The target is an extracellular protein from Secundilactobacillus, and the sequence studied may represent a single domain of it. Its binding site is a set of strands bearing aromatic and aliphatic side chains, bordered by loops that carry charges of both signs.

Target sequence: MNKCVTGLLATSALLGTLTLMPTHVSAATWHNGTPVTLRGKYKGRPLGKERNYSRIYIRQDSAPFYNFWSPMYHGKRSLTGSAMLGIAMDASYKKIGTHTYEINGMDKMDDVNQTMRVYKRGSKIKYTWTHSFKHRAWEYKY

The binder is a nanobody (VHH) with the starting sequence: DVQLVESGGGLVQPGGSLRLSCAASESIFSDQYLAWYRQGPGEQRELVAVIRPSGRTKYADSVKGRFTISRDNAKNMVYLLMSNLRPEDTAVYYCNRPIEGPWGQGTQVTVSS

Here is the predicted structure of the unmutated complex.
């Protein structure tokens, strides 16, 4: 803690002086809620023979996400099934890059906090619970 | 593209146990949801069990306490351990990535005396 880490810090060193500095943080500050630019309803592409996709709803303070499926069975399209996979409750966020955000929230199903990483390009996003978007499908705002 | 191949199905008596396996063609499990679904005769496909990237699991009420989903990321495998099997568990079982897909061909489980 030699330089301004969190801005206004009091140091009672040998001289008893106070040093203050808001400084640009390399560790971004968490903000309440979700990023306004991300808020909306998003769905994966349901086209193709498999029709397995997700929806995610990025709200002011939460982000629930769901699995949808409607596979072919004996040459016919099955009725659509769905299930809630999880939710980020009481969200907080930080921006970690030009198009990249982290949203932390409580998953009440397991009573643990988890951090979702979200990449935005125009009206579409990818989201993941790891640090990699490899193998993640696009979710399209609607 | 990723392929998922299910195996381990078969005929088993009521009360018996069976372990299903699912092999993935490449290393993708650590950052994705993985799940087992099933479709019985004349039924719609239902979600049976899911395992999250964190390793947390969720089960359909009809199998809770009897089925256990697990995965081995090093081997690109996901498993479904089924115990205390009942005739109503008779179905084709499918391993899948709930968000990304794809579906495999499935493996038949038949519970009959």
């Amino acid at each position: 803690m030699n330089k301004c880490v969190t801005g206004l810090l009091a140091t009672s060193a040998l001289l008893g002086t106070l040093t203050l500095m808001p400084t640009h943080v390399s560790a971004a500050t968490w903000h309440n809620g979700t990023p306004v630019t991300l808020r909306g309803k998003y769905k994966g592409r349901p086209l193709g023979k498999e029709r397995n996709y997700s929806r995610i709803y990025i709200r002011q303070d939460s982000a629930p996400f769901y699995n949808f499926w409607s596979p072919m069975y004996h040459g016919k399209r099955s009725l659509t099934g769905s299930a809630m996979l999880g939710i980020a409750m009481d969200a907080s966020y930080k921006k970690i890059g030009t198009h990249t955000y982290e949203i932390n929230g409580m998953d009440k199903m397991d009573d643990v906090n988890q951090t979702m990483r979200v990449y935005k390009r125009g009206s579409k996003i990818k989201y993941t619970w790891t640090h990699s978007f490899k193998h993640r499908a696009w979710e399209y705002k609607y | 593209d990723v392929q998922l191949v299910e195996s381990g199905g078969g005929l088993v008596q009521p009360g018996g146990s069976l372990r299903l396996s699912c092999a993935a063609s490449e290393s993708i499990f650590s950052d994705q949801y993985l799940a087992w679904y099933r479709q019985g005769p004349g039924e719609q496909r239902e979600l049976v069990a899911v395992i999250r990237p964190s390793g947390r699991t969720k089960y359909a009420d009809s199998v809770k306490g009897r089925f256990t989903i697990s995965r081995d990321n090093a081997k690109n495998m996901v498993y479904l351990l089924m115990s205390n099997l009942r005739p109503e568990d008779t179905a084709v079982y499918y391993c899948n990535r709930p968000i990304e897909g794809p579906w495999g061909q499935g493996t038949q489980v038949t519970v009959s005396s």

Residues are numbered sequentially along each chain, not by an antibody scheme. All structures and binding outcomes here are computed rather than measured.

In the starting complex, binder Y33, P98 and I99 cover a hydrophobic patch formed by target F65, L85, Y127 and W129. CDR2 faces target D110, CDR1 reaches target T130 and H135, and the framework gathers around target W69. Each trial edits the best binder so far, called the incumbent, and is judged against it.

Trial 1 combines D31→H in CDR1 with K58→M in CDR2. D31 rests against target T130, while K58 hydrogen-bonds to the backbone of target M84 and touches target M109. There is reason to expect that the pair makes binding far weaker. The variant cannot be placed reliably on the target. Methionine cannot donate lysine's hydrogen bond, which may matter, but the two effects are not separable.

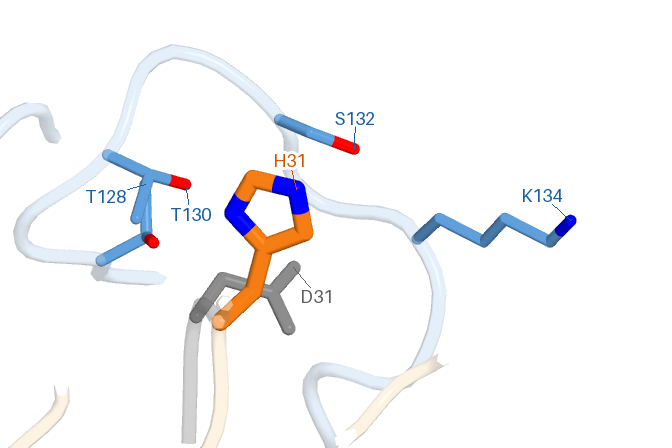
D31→H, laid onto the earlier pose near target T130, S132 and K134, with the old side chain gray, the new one orange and target residues blue. These views use one predicted model apiece and draw its polar contacts as dashes; the description keeps to bonds found in a majority of the models.

Trial 2 makes I99→V in CDR3, where the isoleucine contacts target S54, L85, Y127 and W129. With valine introduced, predicted affinity falls. Of these partners only S54 remains, which suggests that a side chain one carbon smaller no longer reaches the hydrophobic patch.

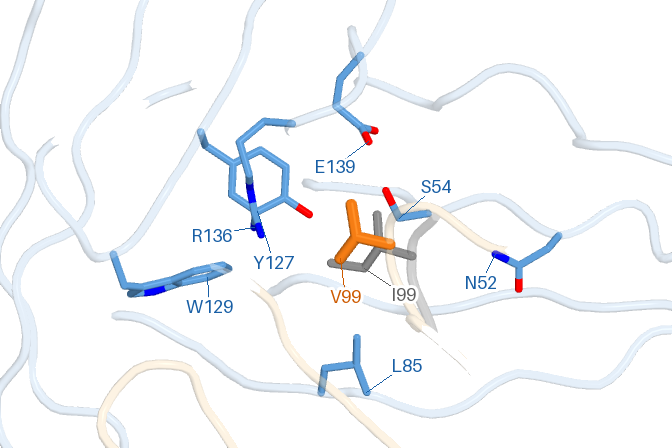
I99→V with target S54, L85, Y127 and W129.

Trial 3 pairs R56→G in CDR2 with I99→F. R56 lies against target D110 and V112 and forms a salt bridge with the former, while I99 occupies the hydrophobic patch. Per the model, binding moves neither clearly up nor down, and the starting design remains the incumbent. G56 has no steady partner, whereas F99 meets target S54, L85, W129 and R136, and binder R52 gains a salt bridge to target D107. A loss at position 56 may be offset by these gains, although neither edit is tested alone.

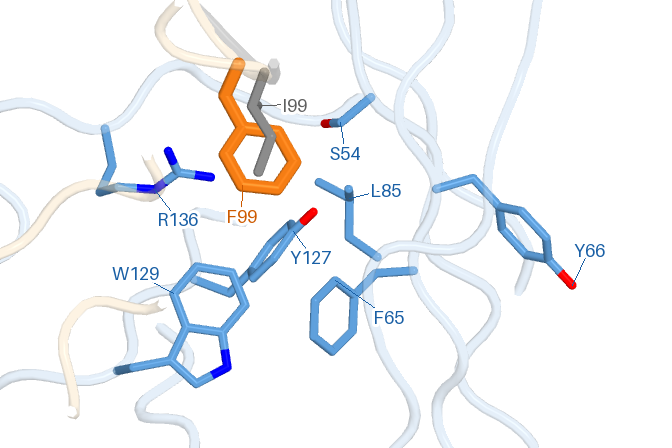
I99→F among target S54, L85, W129 and R136.

Trial 4 pairs I99→F with Y33→W in CDR1. Y33 touches target F65, L85 and W129, sharing the patch with I99. The predicted consequence for complex formation is a gain, and both edits are carried forward. W33 keeps the tyrosine's partners, and F99 keeps the isoleucine's while adding target R136. Binder F29 and D31 now engage target H135 in place of binder I28. The larger aromatic side chains plausibly cover the patch more fully, but the credit belongs to the pair.

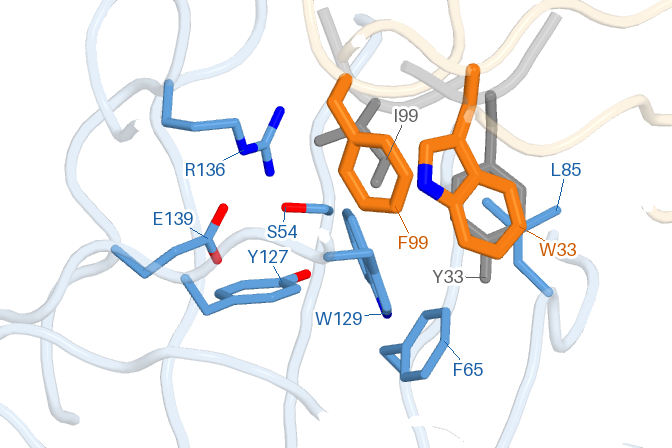
Y33→W and I99→F with target F65, L85, Y127, W129 and R136.

Trial 5 makes D31→I, replacing an aspartate that now touches target T130 and H135 and hydrogen-bonds to the latter. The edit is expected to make binding to the target far weaker, and it is not kept. No dependable arrangement of the complex emerges. Isoleucine cannot make the side-chain hydrogen bond, on which this particular incumbent may rely.

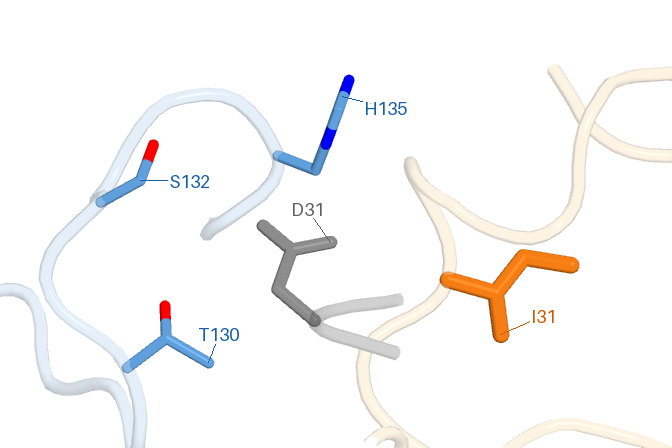
D31→I, laid onto the earlier pose beside target T130, S132 and H135.

Trial 6 makes R52→M in CDR2, where the arginine forms a salt bridge with target D107. With methionine in place, computed affinity rises, and the variant becomes the incumbent. M52 lies against target W129, binder R56 gains a salt bridge to target D110, and binder L47 moves from target A83 to L85. A flexible nonpolar side chain probably suits the edge of the hydrophobic patch, leaving neighbouring basic residues to pair with the target's acids.

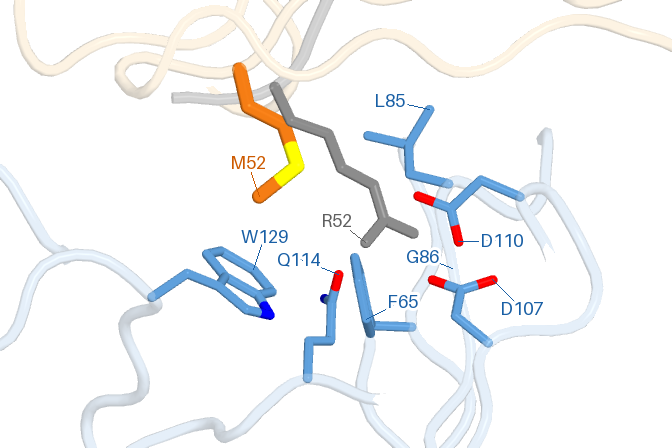
R52→M with target L85, D107, D110 and W129.

Trial 7 makes F29→L in CDR1, where the phenylalanine leans on target H135. Modelled binding stays about level with the incumbent, so F29 is retained. Leucine touches the same histidine, suggesting that this contact does not need an aromatic ring.

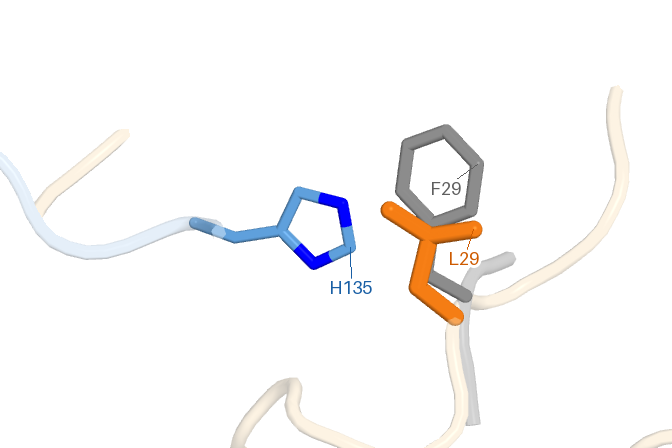
F29→L beside target H135.

Trial 8 makes P53→K in CDR2, where the proline sits against target T130. The predicted result for complex formation is a large loss. The variant's position is too uncertain for contacts to be read. Proline may hold the loop in a useful shape, or a long, charged side chain may be hard to accommodate here.

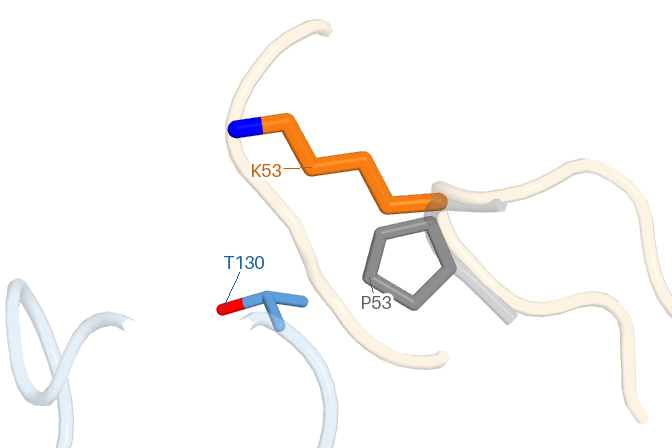
P53→K, laid onto the earlier pose next to target T130.

Trial 9 makes P98→M in CDR3, where the proline contacts target N67 and L85. There is reason to expect much weaker binding from this edit, and no trustworthy complex is obtained. Since methionine is also nonpolar, the likelier explanation lies in proline's compact ring and restricted backbone, which may position the adjacent binder F99.

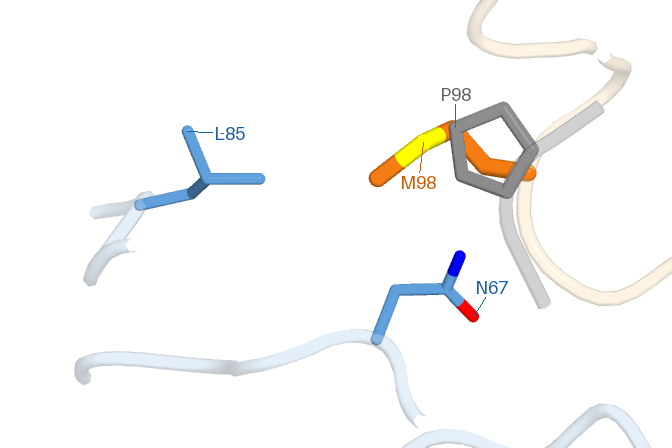
P98→M with target N67 and L85.

Trial 10 makes D31→E, at an aspartate that touches and hydrogen-bonds to target H135. With glutamate introduced, predicted affinity holds roughly steady, and the incumbent stands. E31 only grazes target K134 and H135, so the aspartate's hydrogen bond appears dispensable in this background.

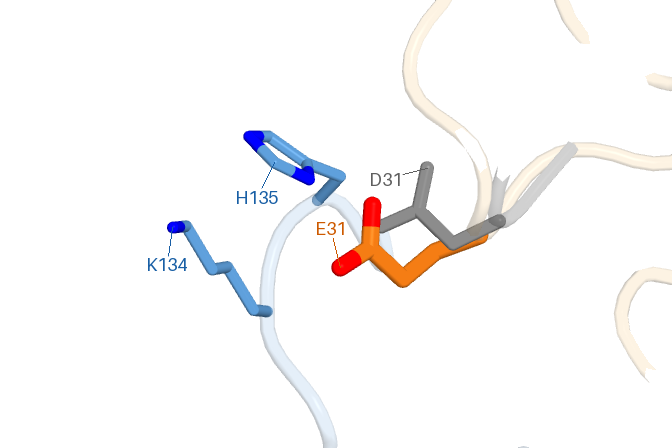
D31→E near target K134 and H135.

Trial 11 combines D31→I with P53→Y, altering the residues that meet target H135 and T130, respectively. Per the model, binding moves sharply downward. The variant has no reliable placement, so contacts offer no explanation. The result is compatible with a need for proline at position 53, but this trial alone cannot apportion the loss.

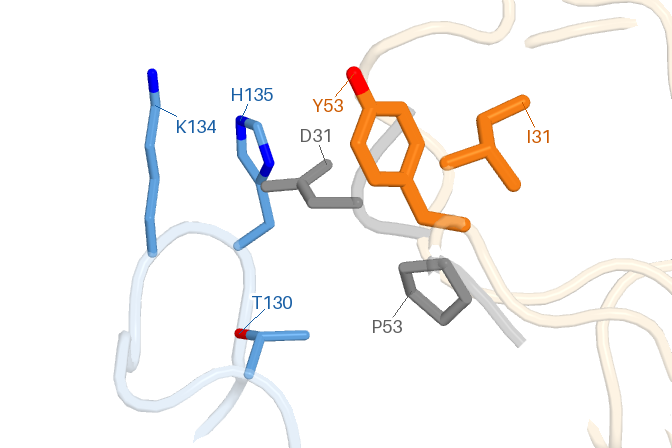
D31→I and P53→Y, laid onto the earlier pose with target T130, K134 and H135.

Trial 12 combines W33→A with P98→L. W33 covers target F65, L85 and W129, and P98 meets target N67 and L85. The computed consequence is a large loss in binding, again without a credible structure. Alanine removes a broad aromatic surface and leucine loosens the CDR3 backbone, so either edit or both could be responsible.

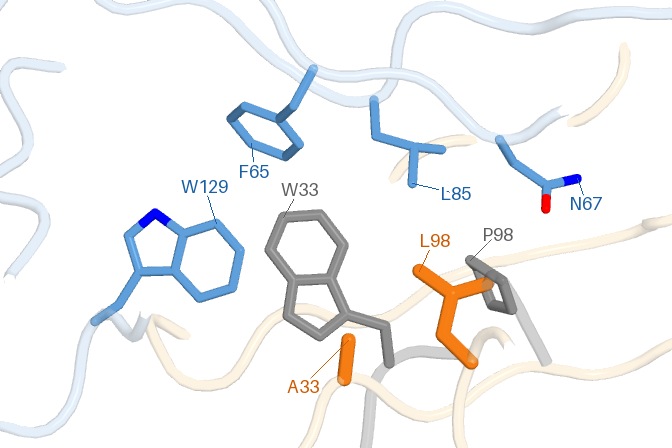
W33→A and P98→L with target F65, N67, L85 and W129.

Trial 13 combines D31→I with F99→K. D31 bonds to target H135, while F99 contacts target S54, Y66, N67, L85 and W129 and hydrogen-bonds through its backbone to target Y53 and N67. These edits are expected to make binding far weaker. The new contacts cannot be established, but burying a charged amine among nonpolar residues is generally costly, which makes lysine a plausible cause.

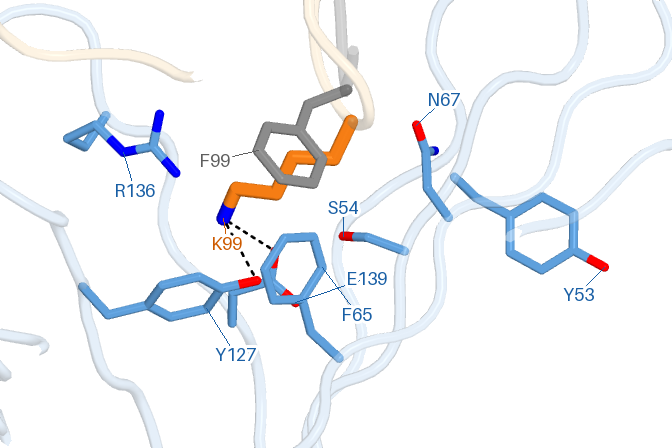
F99→K among target Y53, S54, F65, N67 and Y127.

Trial 14 makes G101→V in CDR3, where the glycine only brushes target N52. With this edit introduced, modelled affinity falls. The V101 backbone and binder N96 both gain hydrogen bonds to target N52, but binder M52 leaves target W129 and binder Y37 leaves target A83. A branched residue may reshape the loop at a cost to the wider interface that the new bonds do not repay.

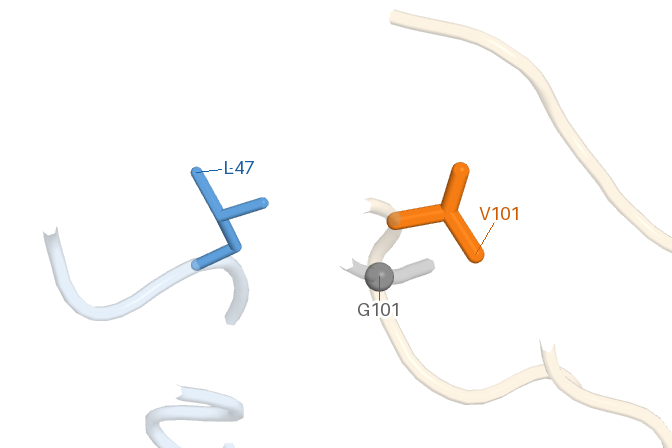
G101→V near target L47, with the old binder laid onto the new pose.

Trial 15 makes D31→I alone, replacing the aspartate bonded to target H135 in an incumbent that now carries M52. Per the model, binding moves upward, and the edit is carried forward. The pose shifts, and I31 settles against target S132 and K134. Binder V2 and E26 take up contact with target H135, and binder D1 forms a salt bridge with target R51, while binder M52 parts from target W129. The gain probably reflects this resettling as well as the isoleucine's own contacts.

The same edit gives a large predicted loss in trial 5, whose background differs only in having R52. Removing that arginine may free the binder to adopt the shifted pose, although the contacts do not establish this. The result also points to P53→Y and F99→K as the damaging edits in trials 11 and 13, since each is all that separates its variant from this one.

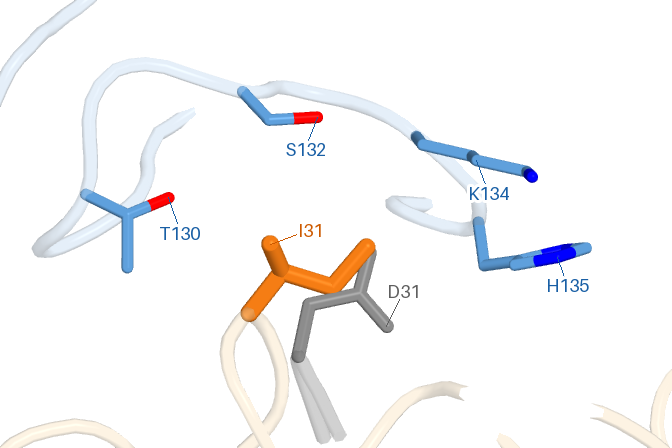
D31→I with target T130, S132, K134 and H135.

Trial 16 combines R56→F with K58→R in CDR2. R56 touches target V112 and forms a salt bridge with target D110, while K58 pairs with target D107 and D110 and hydrogen-bonds to the backbone of target L85. The predicted effect on complex formation is a loss, and neither edit is kept. R58 preserves the lysine's interactions, but F56 retains only target V112, and binder D1 and V2 lose their contacts with target R51 and H135. The missing charge at position 56 is a plausible cause, though it is not isolated, and trial 3 shows that its removal can be tolerated in another setting.

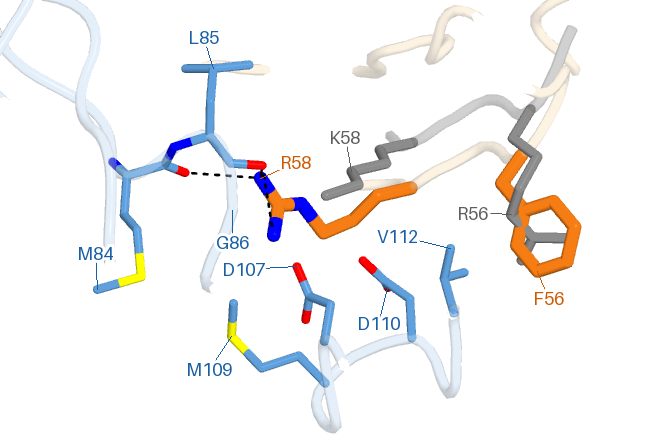
R56→F and K58→R with target L85, D107, D110 and V112.

The best design overall is the incumbent from trial 15, which carries D31→I, Y33→W, R52→M and I99→F. It is predicted to bind far better than the starting nanobody, and its interface is modelled with confidence.

Final sequence: DVQLVESGGGLVQPGGSLRLSCAASESIFSIQWLAWYRQGPGEQRELVAVIMPSGRTKYADSVKGRFTISRDNAKNMVYLLMSNLRPEDTAVYYCNRPFEGPWGQGTQVTVSS

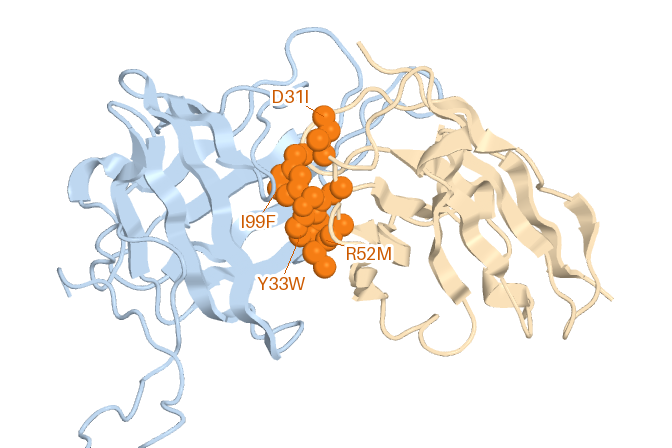
The whole final complex, with the target pale blue, the binder pale orange and the side chains that differ from the start as orange spheres.

The predictions favor a binder that covers target F65, L85, Y127 and W129 with large aromatic side chains, here W33 and F99. Around this core they favor keeping the binder's P53, P98 and G101, probably for the loop shapes these allow, and basic residues at binder positions 56 and 58 facing the acidic pair of target D107 and D110. Binder position 52 does better with methionine than arginine, and position 31 benefits from isoleucine only once that methionine is present, while position 29 accepts leucine as readily as phenylalanine. The framework residues Y37, R45 and W103 contact target W69 in both the starting and final complexes, although no trial tests them. The changes the predictions disfavor are a smaller or charged side chain in the hydrophobic core, replacement of either proline, a branched residue at position 101 and, less certainly, loss of the positive charge at position 56.